The target is a type II toxin-antitoxin system RelE/ParE family toxin from Flavobacterium.

Target sequence: MARRLIWSVESRNSRKNIFDYWNNRNKSKVYSRKQNLLFNTNLKIVVQLPELGKPTFRKDSKFIIISHFEIIYKITPDEIVVLDIWDTRQKPQDFPIK

Starting nanobody (VHH), numbered sequentially along the chain: QVQLQESGGGLVQAGGSLRLSCAASGRSISNYAMGWFRQAPGKEREFVTAIGPEGDIPNYADSVKGRFTISRDNAKNTAYLQMNSLKPEDTAVYYCAGGFLGDARGSSGYRYWGQGTQVTVSS

The predicted pose of the binder on its target:
Amino acid sequence: MARRLIWSVESRNSRKNIFDYWNNRNKSKVYSRKQNLLFNTNLKIVVQLPELGKPTFRKDSKFIIISHFEIIYKITPDEIVVLDIWDTRQKPQDFPIK
Amino acid sequence: QVQLQESGGGLVQAGGSLRLSCAASGRSISNYAMGWFRQAPGKEREFVTAIGPEGDIPNYADSVKGRFTISRDNAKNTAYLQMNSLKPEDTAVYYCAGGFLGDARGSSGYRYWGQGTQVTVSS
Repeated sequence: MARRLIWSVESRNSRKNIFDYWNNRNKSKVYSRKQNLLFNTNLKIVVQLPELGKPTFRKDSKFIIISHFEIIYKITPDEIVVLDIWDTRQKPQDFPIK
Repeated sequence: QVQLQESGGGLVQAGGSLRLSCAASGRSISNYAMGWFRQAPGKEREFVTAIGPEGDIPNYADSVKGRFTISRDNAKNTAYLQMNSLKPEDTAVYYCAGGFLGDARGSSGYRYWGQGTQVTVSS
């Protein structure tokens, strides 16, 4: 049996905020819809091969990179839980600044 | 997004103690590793300590082992740094950071940063 894919409350909020940002900036939902399709396509692969992700500080979690987004997920026996999404193009502060 | 705010910095005599707090807002920190970094005048920023999302085994820089203790209270959405036996060389701006990429000791593994709090240790 394949694991279920679950979006945590925090990850759904992050996804919404990311899409709101790009929809406003682009005055169109085209980019966000395309990125959502990429998220879903790649997360189906993660459900089948959860260990393909890169290591995190947590032993039970991995991350993948899709475009300029980092998606962090937790692996349990029954579930893949998306914990957060980070948009690397929306970072107003990388501190400390060099 | 997560906003991090440090507090508890100040002036303290050598051998003294100080407790820093890092309050998070906007979202829960329960899924993040939390770390502390510091930067002294004229030096590069350095790793101090980090703690995993479940409070799992803390990682400490050699220079602070045995003197500093990291902790977290997820119910209060806050991370802490207890600094004991302070030395003048501990003088720095201390930054709280949150993230969970694979190298907790590297600043590039953290996505959220506080503004910093000054700690000054007089001899």

All structures and effects on binding described here are computed predictions, not measurements.

The first mutant, with leucine in place of the binder's Phe100 in CDR3, is predicted to compromise affinity. Phe100 lies against target Ile72, Leu83 and Trp86 and shares a backbone hydrogen bond with target Phe57. The mutant cannot be placed reliably, perhaps because leucine fills this hydrophobic patch less well in the starting arrangement. The starting design remains the template, the best design so far on which each mutant is built.

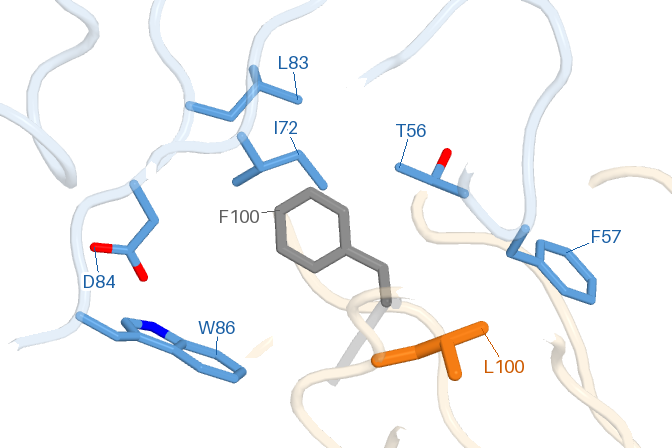
Leucine (new, orange) in place of binder Phe100 (old, gray), with target residues including Ile72, Leu83 and Trp86 in blue. These views use one predicted model apiece and draw its polar contacts as dashes; the description keeps to bonds found in a majority of the models.

For alanine in place of Gly102 in CDR3, the computed verdict is essentially unchanged binding. Glycine only grazes target Pro55, Thr56 and Phe57, whereas alanine rests against the first two. The added contact brings no evident benefit, and the template keeps glycine.

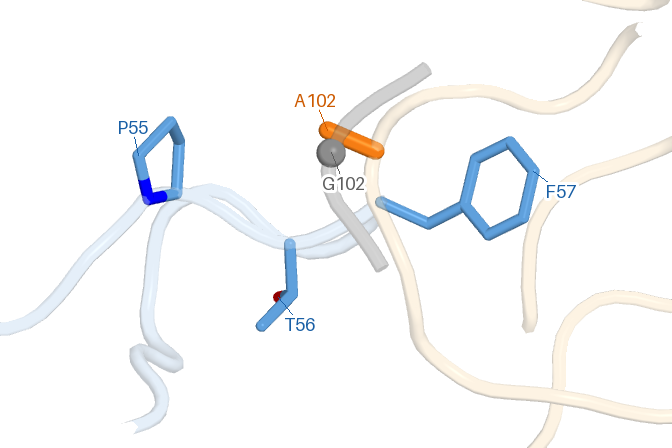
Alanine in place of binder Gly102, with target Pro55, Thr56 and Phe57.

Tryptophan in place of Tyr32 in CDR1 reduces predicted affinity. Tyr32 donates a hydrogen bond to target Asp84, and the mutant has no well-defined binding mode. The larger indole may be hard to accommodate here, and the change is dropped.

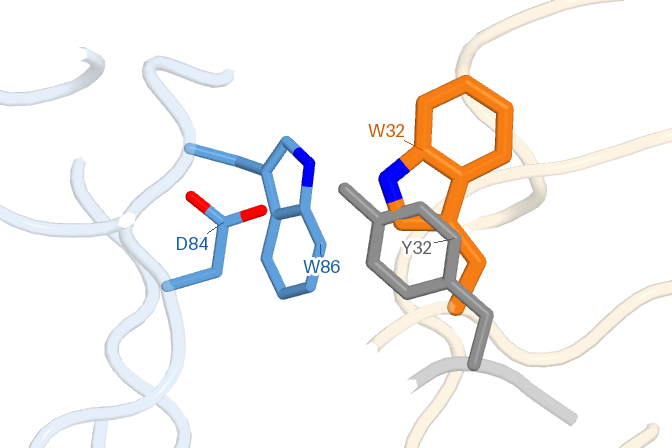
Tryptophan in place of binder Tyr32, with target Asp84 and Trp86.

Carrying arginine in place of Ala33 in CDR1, leucine in place of Phe100 and proline in place of Leu101, the nanobody is expected to bind more weakly than the template. Ala33 touches target Phe57, while Leu101 contacts target Phe63 and Trp86 and bonds to the Phe57 backbone. The mutant's placement is uncertain. Proline's missing amide hydrogen or arginine's bulk could add to the cost already seen for leucine at 100, but their effects are not separated. None is kept.

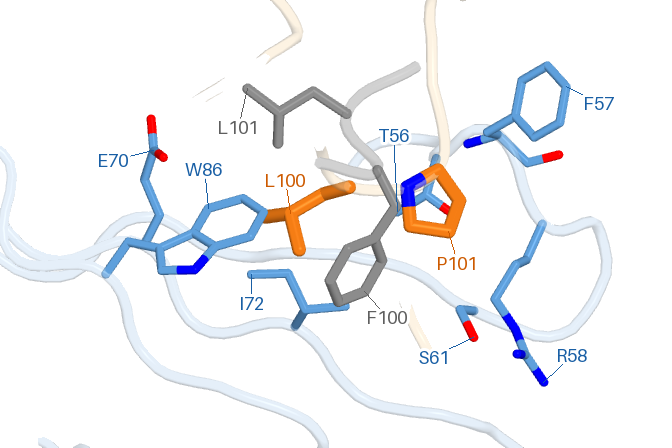
Leucine and proline in place of binder Phe100 and Leu101, overlaid on the template's pose, with target residues including Phe57, Ile72 and Trp86.

Tyrosine in place of the binder's Leu101 boosts predicted affinity. The nanobody shifts, and residue 101 gives up its contacts with target Phe57 and Trp86. The new ring lies against target Thr56, Phe63 and Glu70, with a hydrogen bond to Glu70. A ring bearing a hydroxyl plausibly suits this partly aromatic, partly acidic surface. This mutant becomes the template.

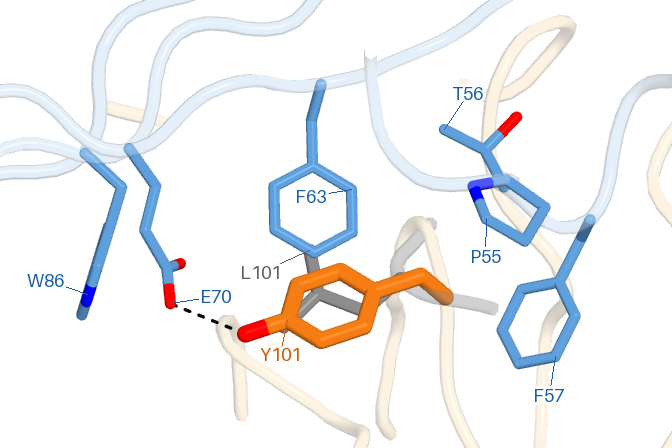
Tyrosine in place of binder Leu101, with target residues including Thr56, Phe63 and Glu70.

On this template, the computed verdict on alanine in place of Gly102 is reduced binding. Glycine now only skims target Phe57, and the alanine mutant finds no dependable position. The shifted loop may leave less room for a methyl group, and glycine stays.

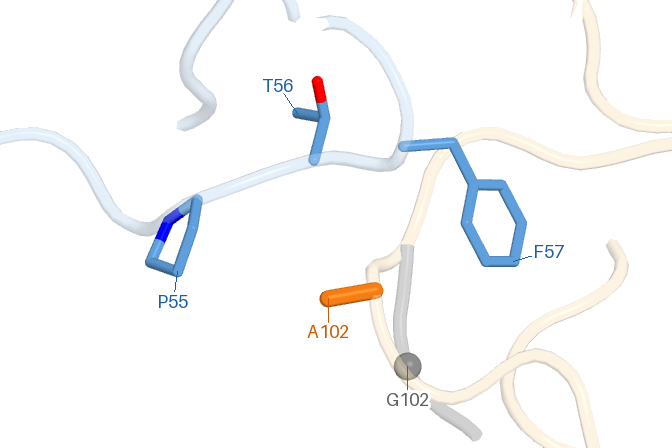
Alanine in place of binder Gly102, beside target Pro55, Thr56 and Phe57.

Isoleucine in place of the binder's Tyr101 lowers modelled affinity, and its bound geometry is unresolved. Isoleucine cannot reproduce tyrosine's hydrogen bond to target Glu70, and its branched shape may fit poorly against target Thr56 and Phe63. Tyrosine is retained.

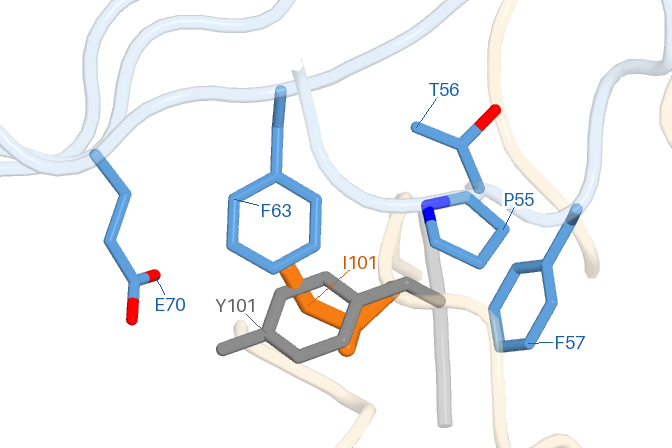
Isoleucine in place of binder Tyr101, with target residues including Thr56, Phe63 and Glu70.

With aspartate in place of Asn31 in CDR1, leucine in place of Phe100 and isoleucine in place of Tyr101, the nanobody is predicted to bind far more weakly than the template. Asn31 contacts target Leu83, and Phe100 now meets target Ile72 and Asp84. No trustworthy complex emerges for the mutant. Isoleucine is already unfavorable alone, and a new negative charge near target Asp84 might add to the loss. All three changes are discarded.

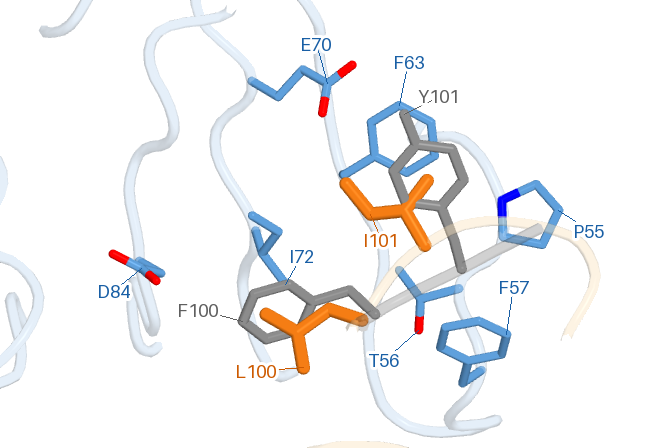
Isoleucine and leucine in place of binder Tyr101 and Phe100, with target residues including Phe63, Glu70 and Ile72.

Aspartate in place of Pro53 in CDR2 severely compromises predicted affinity. Proline sits against target Phe57 and Arg58. Although aspartate could in principle pair with that arginine, the mutant cannot be positioned with confidence, which suggests that the rigid, nonpolar ring matters more. Proline stays.

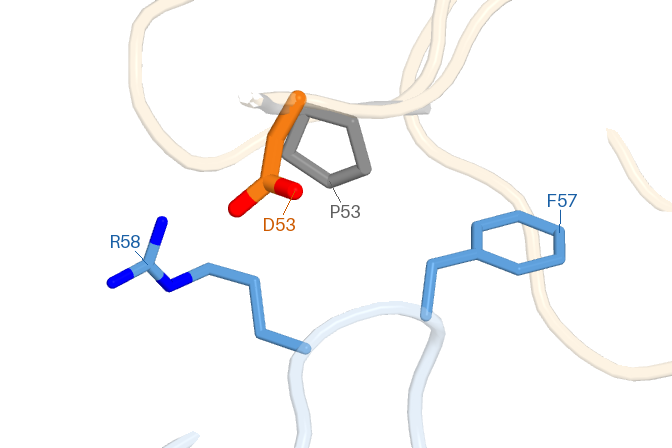
Aspartate in place of binder Pro53, overlaid on the template's pose, with target Phe57 and Arg58.

The modelled verdict on tryptophan in place of the binder's Ala33 is reduced binding. Alanine's methyl group meets target Phe57, while tryptophan leaves the binding mode uncertain. The space probably suits only a small side chain, and the template is unchanged.

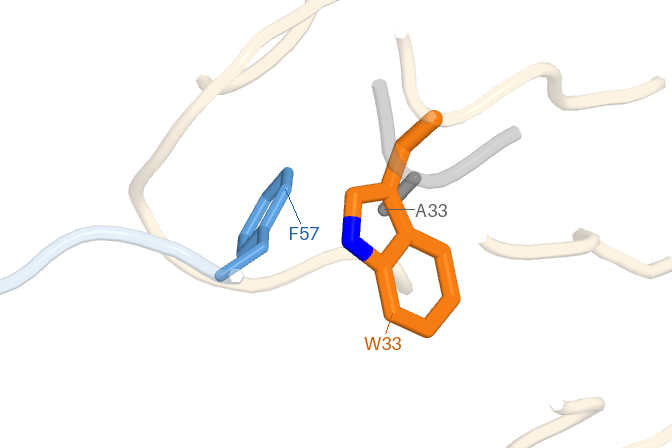
Tryptophan in place of binder Ala33, with target Phe57.

Proline in place of the binder's Gly102 reduces computed affinity and gives no reliable complex. Glycine's faint contact with target Phe57 does not explain the loss, though proline may restrict the loop's backbone unfavorably. The change is not carried forward.

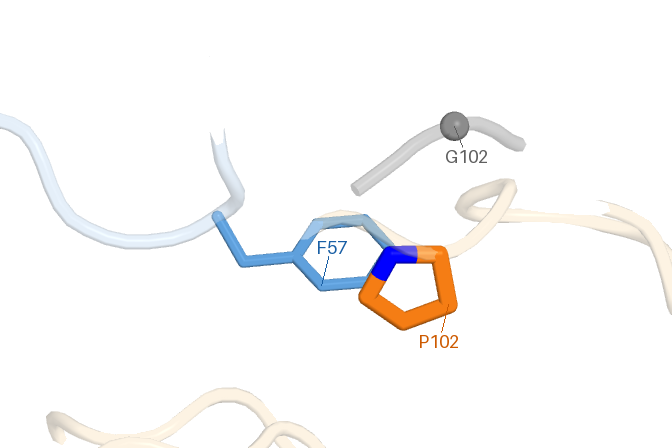
Proline in place of binder Gly102, overlaid on the template's pose, with target Phe57.

Carrying phenylalanine in place of Tyr32, leucine in place of Phe100 and serine in place of Tyr101, the nanobody is expected to bind more strongly than the template. It shifts again. Where Tyr32 had come to only brush target Asp84, Phe32 lies against target Trp86. Leu100 contacts target Phe63, Ile72 and Trp86, without the former backbone bond to Phe57. Ser101 loses the hydrogen bond to target Glu70 and makes only light contacts.

Elsewhere, binder Gln1 reaches target Asp87, and binder Arg27 leaves target Glu10 for Trp86 and the Ile85 backbone, while binder Arg111 loses contact with Trp86. Regrouping around this tryptophan may explain why leucine at 100 is now accommodated, although no single change can be credited. This mutant becomes the template.

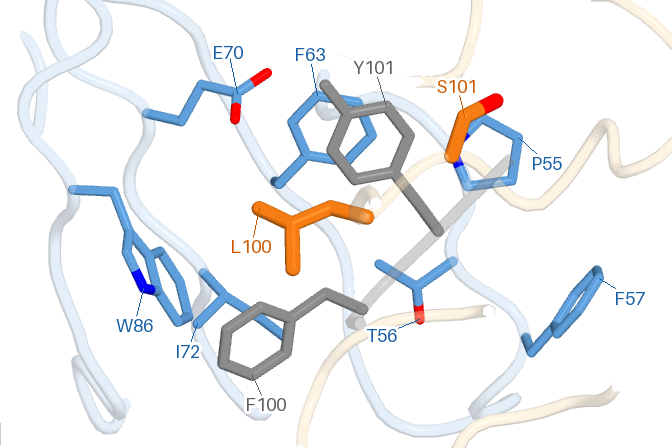
Leucine and serine in place of binder Phe100 and Tyr101, with target residues including Phe63, Ile72 and Trp86.

In this setting, alanine in place of the binder's Gly102 boosts predicted affinity. Glycine now shares a backbone hydrogen bond with target Pro55. Alanine preserves it and adds contact with target Pro55 and Thr56. The bond may hold the methyl group in a useful position, which could explain why a change that was first neutral and then unfavorable now helps. Alanine enters the template.

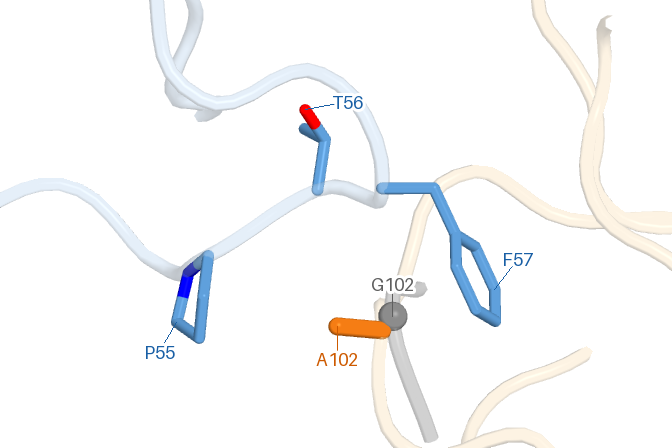
Alanine in place of binder Gly102, shown with target Pro55, Thr56 and Phe57.

The computed verdict on isoleucine in place of the binder's Leu100 is greatly reduced binding. Leucine nestles among target Phe63, Ile72 and Trp86, but its isomer yields no settled binding mode. Since both are hydrophobic, branching next to the backbone is the likely difficulty. Leucine is kept.

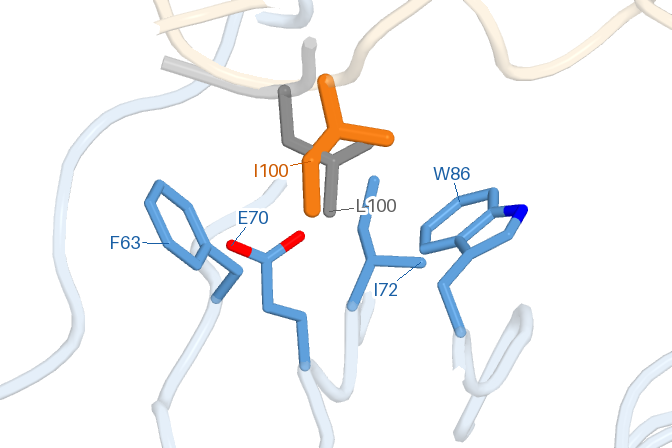
Isoleucine in place of binder Leu100, with target Phe63, Glu70, Ile72 and Trp86.

Lysine in place of Arg27 and leucine in place of Ser30, both in CDR1, together with phenylalanine in place of Leu100, sharply reduce predicted affinity. Lysine keeps arginine's contacts with target Ser14, Asp84, Ile85 and Trp86. Ser30 grazes target Arg58, whereas Leu30 has no consistent partner. Phe100 retains leucine's contacts and adds target Glu70 and the backbone bond to Phe57.

These local contacts do not explain so large a loss. Elsewhere, however, binder Gln1 loses a hydrogen bond to the target Asp87 backbone, and binder Asn31 loses contact with target Trp86, which may contribute. The template stands.

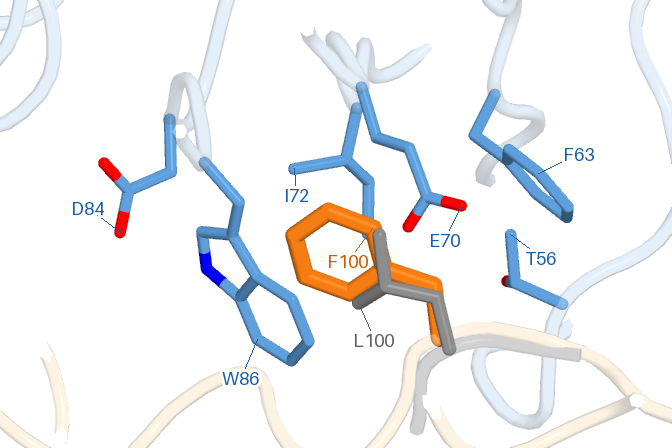
Phenylalanine in place of binder Leu100, with target residues including Phe63, Glu70, Ile72 and Trp86.

With leucine in place of Asn31, the nanobody is predicted to bind more strongly than the template. Asparagine forms a hydrogen bond to target Arg58 and touches target Trp86, and leucine keeps only the latter contact. A nonpolar neighbor for the indole is apparently worth more than the hydrogen bond. The change is kept.

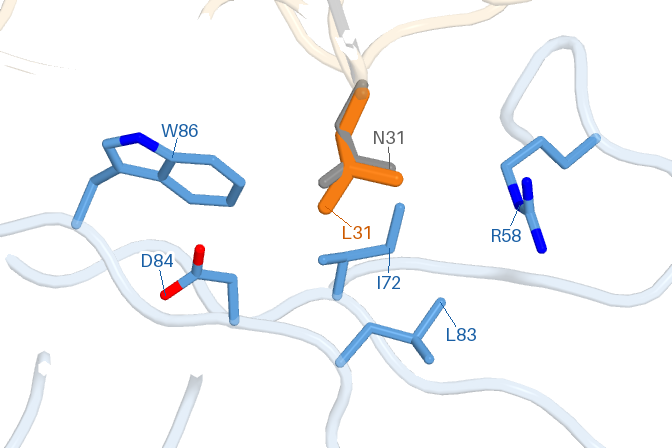
Leucine in place of binder Asn31, with target residues including Arg58 and Trp86.

This last mutant is the best design overall and is predicted to bind far better than the starting nanobody, from which it differs by Leu31, Phe32, Leu100, Ser101 and Ala102.

Final sequence: QVQLQESGGGLVQAGGSLRLSCAASGRSISLFAMGWFRQAPGKEREFVTAIGPEGDIPNYADSVKGRFTISRDNAKNTAYLQMNSLKPEDTAVYYCAGGLSADARGSSGYRYWGQGTQVTVSS

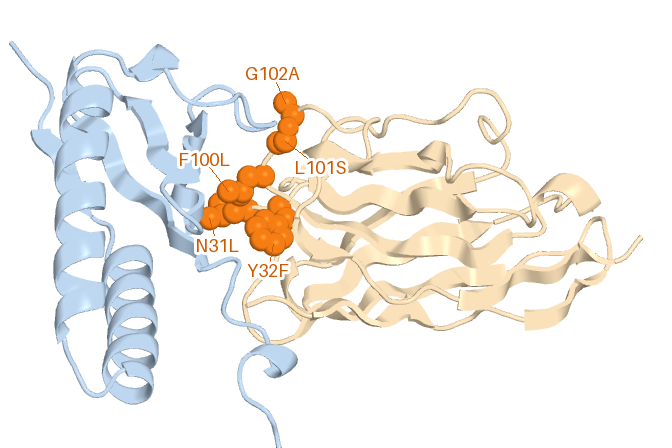
The whole final complex, with the target in pale blue, the binder in pale orange and side chains that differ from the start as orange spheres.

The predictions favor a binder that surrounds target Trp86 with nonpolar side chains, here Leu31, Phe32 and Leu100, the last also reaching target Phe63 and Ile72. Compact binder residues (Ala33, Pro53 and Ala104) cover target Phe57. With serine at 101, the binder benefits from alanine at 102, whose backbone bonds to target Pro55. Polar contacts complete the modelled interface: binder Arg27, Glu54 and Arg111 form salt bridges with target Asp84, Arg58 and Glu70, respectively, and binder Gln1 bonds to the target backbone at Asp87 and Gln90.

In the binder, the predictions disfavor tryptophan at 32 or 33, aspartate at 53, isoleucine at 100 or 101, and proline at 102. Preferences within CDR3 depend on the neighboring residues: tyrosine at 101 helps beside Phe100, whereas leucine at 100 and alanine at 102 are favored only in the arrangement that includes Phe32 and Ser101.